# A minibinder against a CxC5-like cysteine cluster protein

The surface covered by the binder had two parts: a largely hydrophobic helical face, edged with acidic residues, and a neighbouring patch of short strands and acidic loops. It belonged to the CxC5 like cysteine cluster associated with KDZ domain-containing protein of Hebeloma cylindrosporum, and the sequence used may be a single domain. The 64-residue binder laid its first helix along the helical face and its second mainly against the strands and loops. Every structure and outcome described here was computed, not measured.

Target sequence: MATTFEILRQAAIAQANTISPSFHQDIVALLKDKYLNRAELDLIRDYLRAVTWISDLNAYIAMKDKETNFQHCVRCHCLFSKQYGDGPNDCIIPHVFDADDYEHWGDGVRYSSRCCGGKATIVEETPGNLDFKDLRHLGRCFVGRHTGSVEEAGYNGVNIRPCELKDGECEAEGLDEDEEPIFL

Starting binder: NKRRILLLQIAIGVTIVRIVRLEVIFEHSGGDEATERRIQRQLRRDMRRLERLERQLEEAIRRD

Predicted starting complex, target first:
């Protein structure tokens, strides 16, 4: 825990050193841009919720003063509780793509997902260099509430998979939409 | 490139807050070993994400 704190401290210092005085004005300008895409909007909404959580003293006190009854989400395999992750957009499952299932589309490549047939187009300025922004353009396969009910999970054997039990405990890790492209 | 730098800075902020929330949850978890192991796995995942985003931001700033 001390190691995690120091890592967070250094990350916060690094971020503070790179953020301009106009940071929030730039966010507002981005929100007003008529070409704002859904992935950008989702990220900004996540940020605004995060800032709101930090500033909400009652939520902070509730976390510190009460035992939190944590549950395991059987869809994305994250922990959640009434105080943490109980929102309508907190369970996020990214698409999974086949690197060989694509077509040329305008100035880019259009991939088809293995999970649901959803499509995403990547416009390449530097071939083969994908980052989190491009992964966000690949889209989210599912967005909803976390669940402890296997009947609500929607298992498809691809990007929504059942628990992987070891000694009665789930060891599964969910897919991370911000990692390298999820190709099978 | 200016738009990408802004989005990376936002994503880093979101990730830091997620890690802070997990640290608070860990301190209040009540000592259940299964819950604590899952929180630690989730913390490691978010720490790797933070490191990745910071590399991407550093690279984006160099290109500017």
């Amino acid at each position: 825990m001390a190691t995690t704190f120091e890592i967070l401290r250094q990350a916060a210092i690094a971020q503070a050193n790179t953020i301009s005085p106009s940071f929030h004005q730039d966010i507002v300008a981005l929100l007003k841009d008529k070409y704002l895409n859904r992935a950008e909007l989702d990220l900004i909404r996540d940020y605004l919720r995060a800032v709101t959580w930090i500033s909400d003293l009652n939520a902070y006190i509730a976390m510190k003063d009460k035992e939190t009854n944590f549950q395991h989400c059987v869809r994305c395999h994250c922990l959640f509780s009434k105080q943490y992750g109980d929102g309508p957009n907190d369970c996020i499952i990214p698409h999974v793509f086949d690197a060989d299932d694509y077509e040329h589309w305008g100035d880019g490549v259009r991939y088809s997902s293995r999970c649901c047939g959803g499509k995403a187009t990547i416009v390449e300025e530097t071939p083969g260099n994908l980052d989190f922004k491009d992964l966000r353009h690949l889209g989210r396969c599912f967005v909803g509430r976390h669940t402890g009910s296997v009947e609500e999970a929607g298992y498809n054997g691809v990007n929504i998979r059942p628990c992987e039990l070891k000694d009665g405990e789930c060891e599964a890790e969910g897919l991370d939409e911000d990692e390298e492209p999820i190709f099978l | 490139n200016k738009r990408r730098i802004l989005l990376l800075q936002i994503a880093i902020g979101v990730t830091i807050v997620r890690i802070v929330r997990l640290e608070v949850i860990f301190e209040h978890s009540g000592g259940d070993e299964a819950t604590e192991r899952r929180i630690q796995r989730q913390l490691r995942r978010d720490m790797r994400r933070l490191e990745r985003l910071e590399r991407q931001l550093e690279e984006a700033i160099r290109r500017d």

Each variant was made from the best design so far, and all edits refer to binder positions.

## The edges of the interface

R38Q left the design an equally good binder in the prediction. In the second helix, R38 had rested against target H72 and L79 and hydrogen-bonded to the backbone of H77 and C170. Glutamine kept only L79, while binder R37 gained a salt bridge to target E169, possibly in compensation. The edit was not kept.

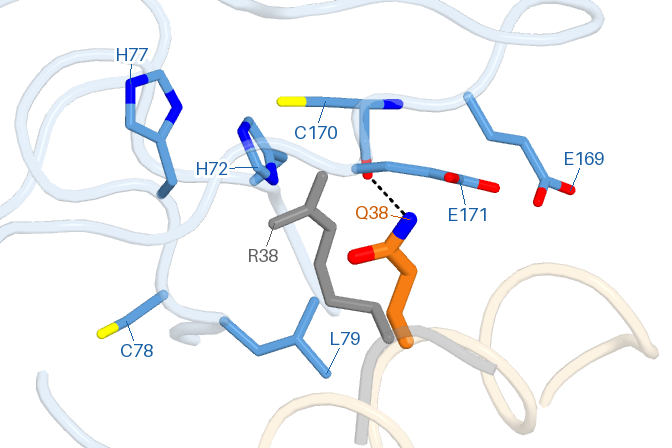
R38Q near target H72, H77, L79 and C170, with the old side chain gray, the new one orange and target residues blue. These views use one predicted model apiece and draw its polar contacts as dashes; the text follows the consensus of the predictions, so the two can differ.

Against the best design so far, R3E/E23A likely lost on binding. At the start of the first helix, R3 had touched target L30 and formed salt bridges with D33 and E40, while binder E23 had met target T4. The variant could not be placed with confidence. Repulsion between the new glutamate and those acids is a plausible cause, although the edits were not separated.

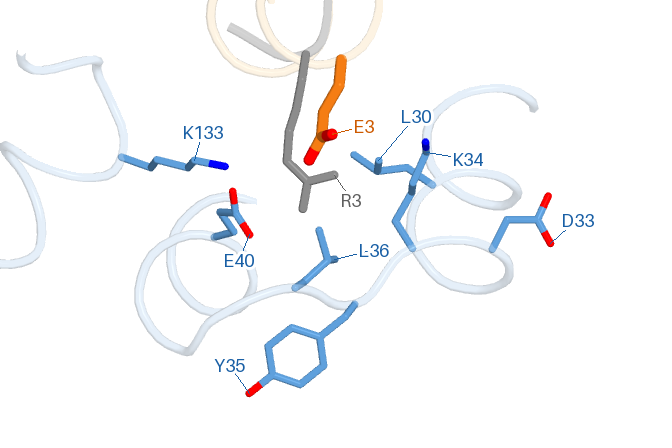
R3E beside target L30, D33 and E40.

With R4K/R18F/I19Y, all in the first helix, the predicted association deteriorated. Lysine gave up the salt bridge from R4 to target D131. F18 only grazed target Y84, as the arginine had, and Y19 added target T4 to its contact with L8. The lost charge pair may have mattered, but no single edit could be blamed.

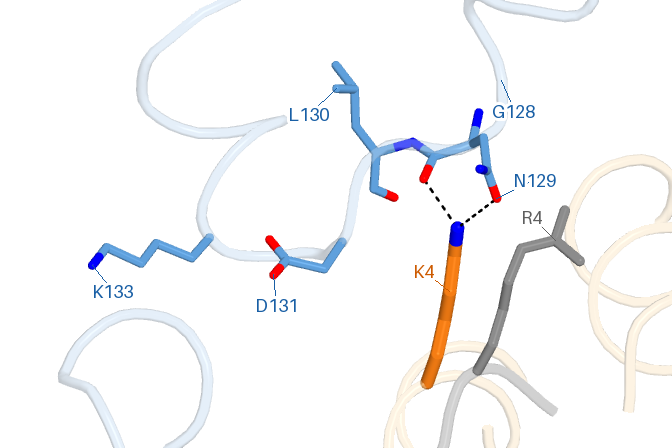
R4K near target G128, L130 and D131.

The L50Y variant was predicted to perform on par with the best design so far. In the second helix, L50 had leaned on target A11, which tyrosine scarcely reached. That contact seemed to contribute little, and leucine stayed.

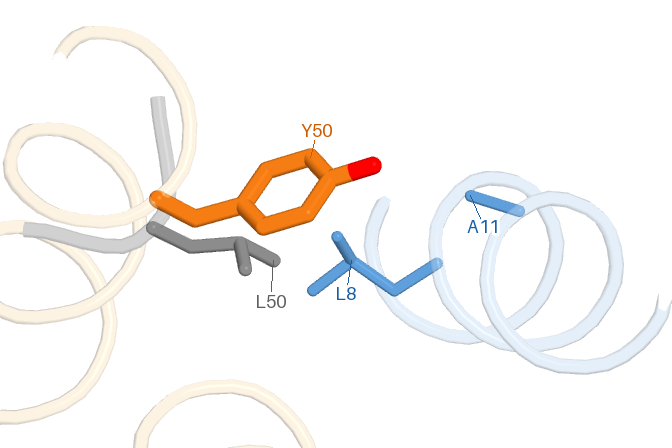
L50Y near target L8 and A11.

For the L22H/R38T/M47W variant, the computed strength of binding persisted. H22 lost the leucine's contact with target Y84, and W47 only brushed target I7, against which methionine had packed. T38, like the earlier glutamine, retained just L79, and binder R37 again paired with target E169. The backbone hydrogen bonds of R38 thus appeared replaceable. None of these edits was adopted.

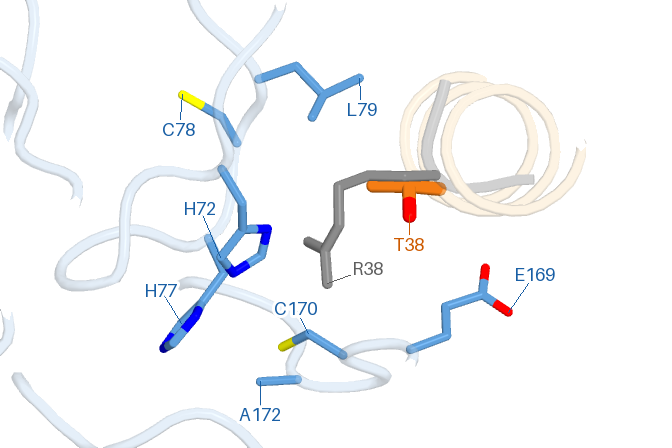
R38T near target H72, H77, L79 and C170.

For predicted binding, F26M/H28A was neutral. Near the end of the first helix, neither residue at position 26 held a steady target contact, and both residues at 28 merely skimmed target T68. With little to lose or gain there, the starting design remained the best so far.

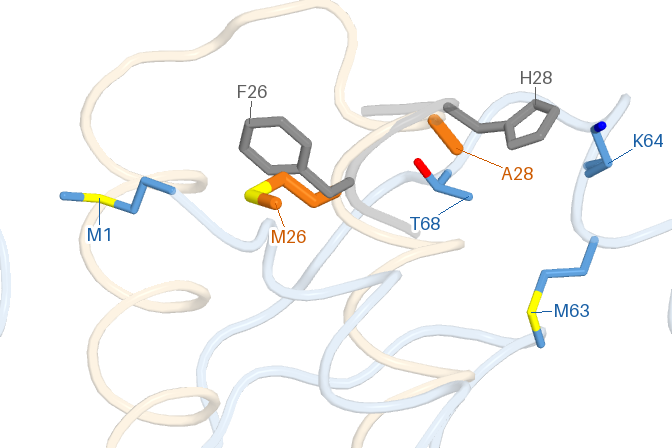
F26M and H28A near target M1, K64 and T68.

## The helical face and its flanks

I10L/V17T/I25M left the design a stronger binder in the model. L10 kept the isoleucine's hydrophobic contacts with target F23, I27, L43 and Y47 and added I44. T17, similar in shape to valine, met the same target A50, W53 and I54. M25 retained target F70 and Y84 and also reached L79, as suits a long, flexible side chain. Fuller nonpolar packing may explain the gain, and all three edits were carried forward.

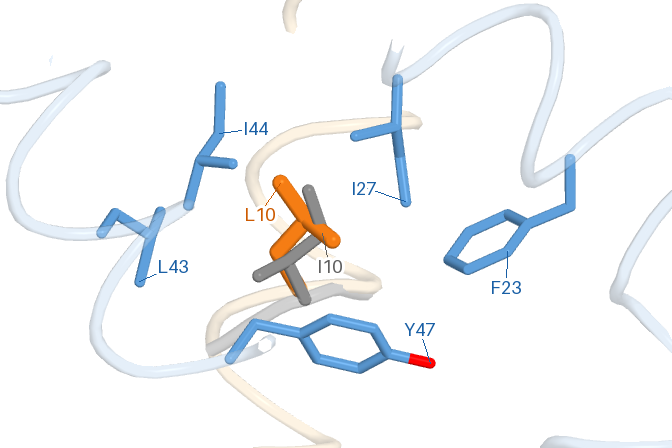
I10L among target F23, I27, L43, I44 and Y47.

Against this new best design, R3K/V24W/R45Y likely lost on binding by a wide margin. K3 kept the salt bridge to target E40 but not that to D33. W24 left the valine's partner, target Y84, for Y60, M63 and K64. Y45 replaced a salt bridge to target E173 with a hydrogen bond and lost the bond to the G174 backbone. The whole binder shifted, perhaps through added bulk and weakened charge pairing together.

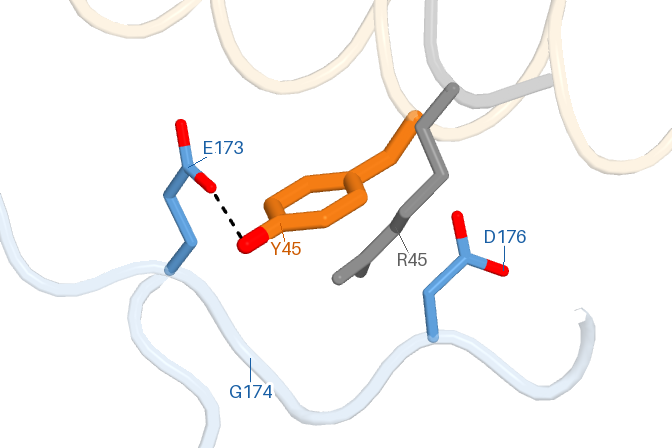
R45Y beside target E173, G174 and D176.

With L10I/T17V, the modelled association held. This reversal of two earlier edits cost position 10 its contact with target I44, and position 17 its contact with I54. Since only M25 now distinguished the variant from the start, methionine probably supplied much of the earlier gain. L10 and T17 nevertheless stayed.

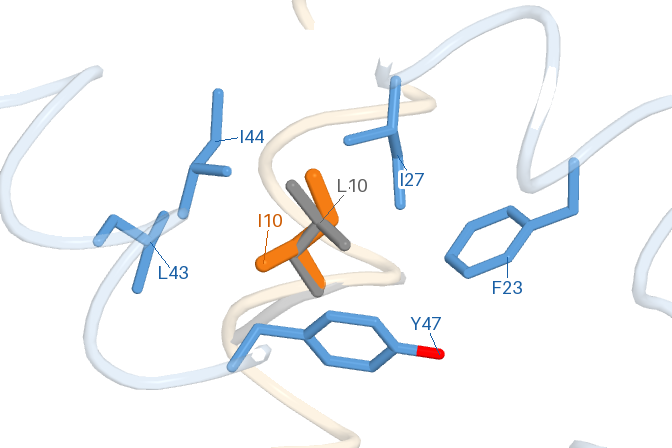
L10I among target F23, I27, L43, I44 and Y47.

The T17D/T35R variant was predicted to perform worse than the best design so far. D17 kept target A50 but lost W53 and I54. In the second helix, T35 had hardly met target F70 and L79, whereas R35 lay against L79 and formed a salt bridge with E169. The cost of placing a carboxylate against a nonpolar patch that accepted valine and threonine may have outweighed that bridge, though neither edit was tested alone.

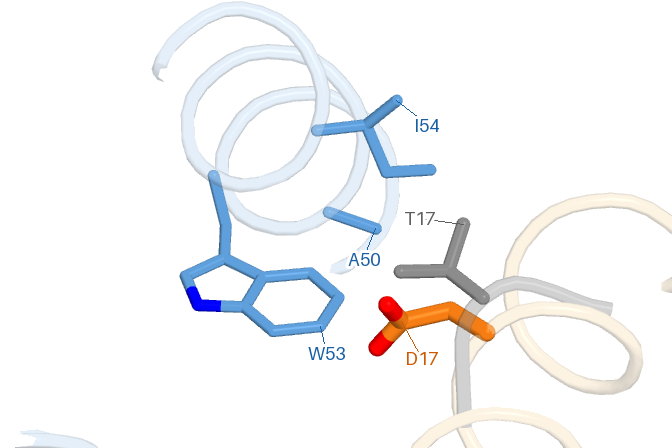
T17D facing target A50, W53 and I54.

## The middle of the first helix and the acidic loop

For the I16L variant, the expected strength of binding persisted. Isoleucine had touched target A11, while leucine only grazed Q15. Close packing at this position seemed unnecessary, and the edit was set aside.

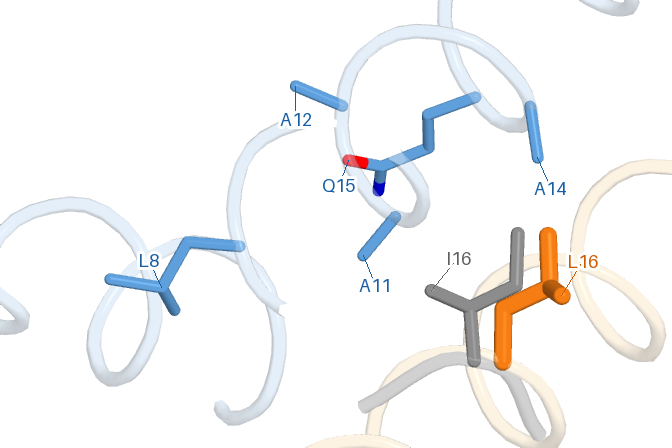
I16L near target A11 and Q15.

For predicted binding, R21Y was neutral. Tyrosine kept the arginine's contact with target W53 and added Y84. The extra aromatic contact brought no evident benefit, so arginine remained.

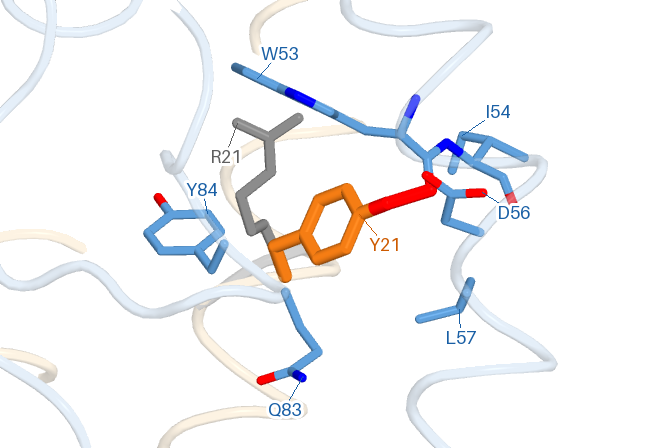
R21Y beside target W53 and Y84.

R21Q/A34K left the design a stronger predicted binder. Q21 still lay against target W53, and K34, early in the second helix, met target E169 as alanine had. Binder R45 also gained a salt bridge to target D176. Lysine suits this acidic loop, and a later model showed it forming a salt bridge with E169, but its share of the gain was not isolated. Both edits were carried forward.

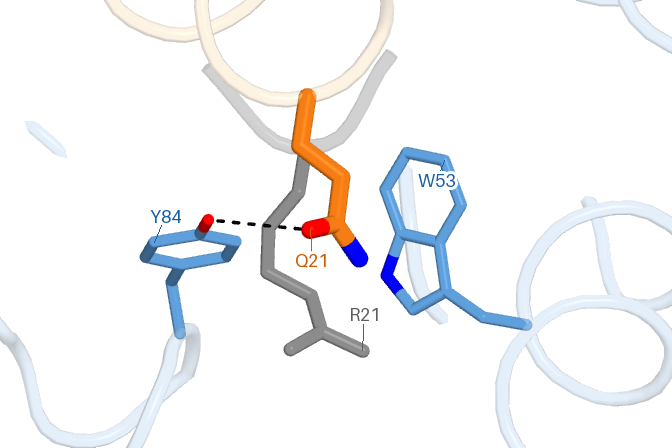
R21Q beside target W53 and Y84.

Against that design, I16Q likely won on binding. By this stage isoleucine only skimmed target A14, and glutamine made equally slight contact with T18, while the bridge from binder R45 to target D176 disappeared. The contacts did not explain the gain. A polar side chain may simply suit a loosely packed position better than isoleucine or leucine. Q16 was kept.

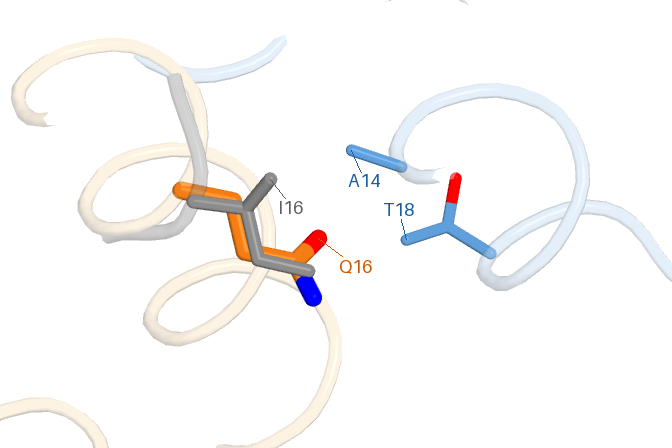
I16Q near target A14 and T18.

With L6V/K34R, the computed association held. The shorter V6 kept target F23, D26 and L30 but no longer reached I27. R34 stayed against target E169 without the lysine's salt bridge. These losses appeared tolerable, but neither edit was adopted.

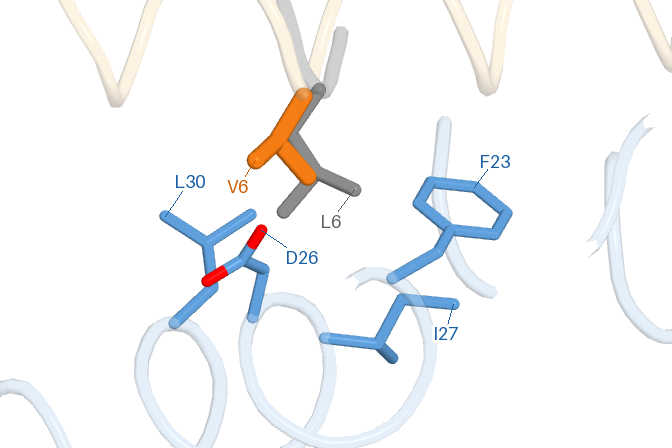
L6V beside target F23, D26, I27 and L30.

## What the target wants from a binder

The best design overall carried I10L/I16Q/V17T/R21Q/I25M/A34K. It was predicted to bind far better than the start, with a confidently modelled interface.

Final binder: NKRRILLLQLAIGVTQTRIVQLEVMFEHSGGDEKTERRIQRQLRRDMRRLERLERQLEEAIRRD

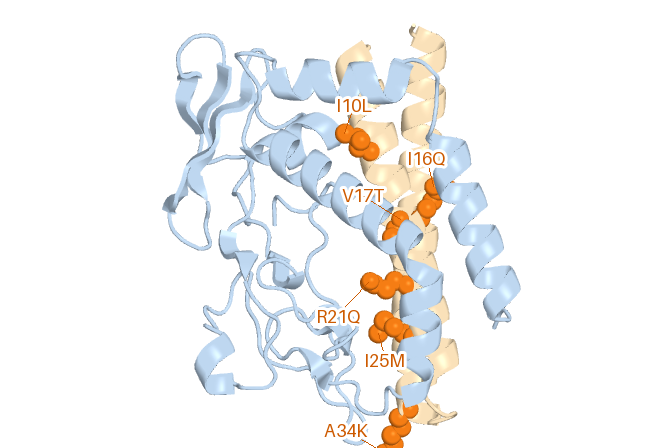
The final complex, with the target pale blue, the binder pale orange and side chains that differ from the start as orange spheres.

The predictions favor an aliphatic stripe at binder positions 6, 7, 10 and 14, covering the helical face around target F23, I27, L43 and Y47. Leucine and isoleucine both served at 10. They favor a small, uncharged residue at 17, against target A50 and I54, and methionine at 25, spanning target F70, L79 and Y84. Glutamine was preferred at 16 and, together with K34, at 21.

Around this core, the models favor positive side chains facing the target's acids: R3 at D33 and E40, K34 at E169, and R45 along the loop around E173. Binder positions 26, 28, 38, 47 and 50 tolerated the changes tried. The edits to avoid are acids at 3 or 17, and large aromatics at 24 and 45 combined with a shorter base at 3. The R4K/R18F/I19Y combination was also disfavored. All of these warnings rest on variants with several edits, so they apply less surely to any one position.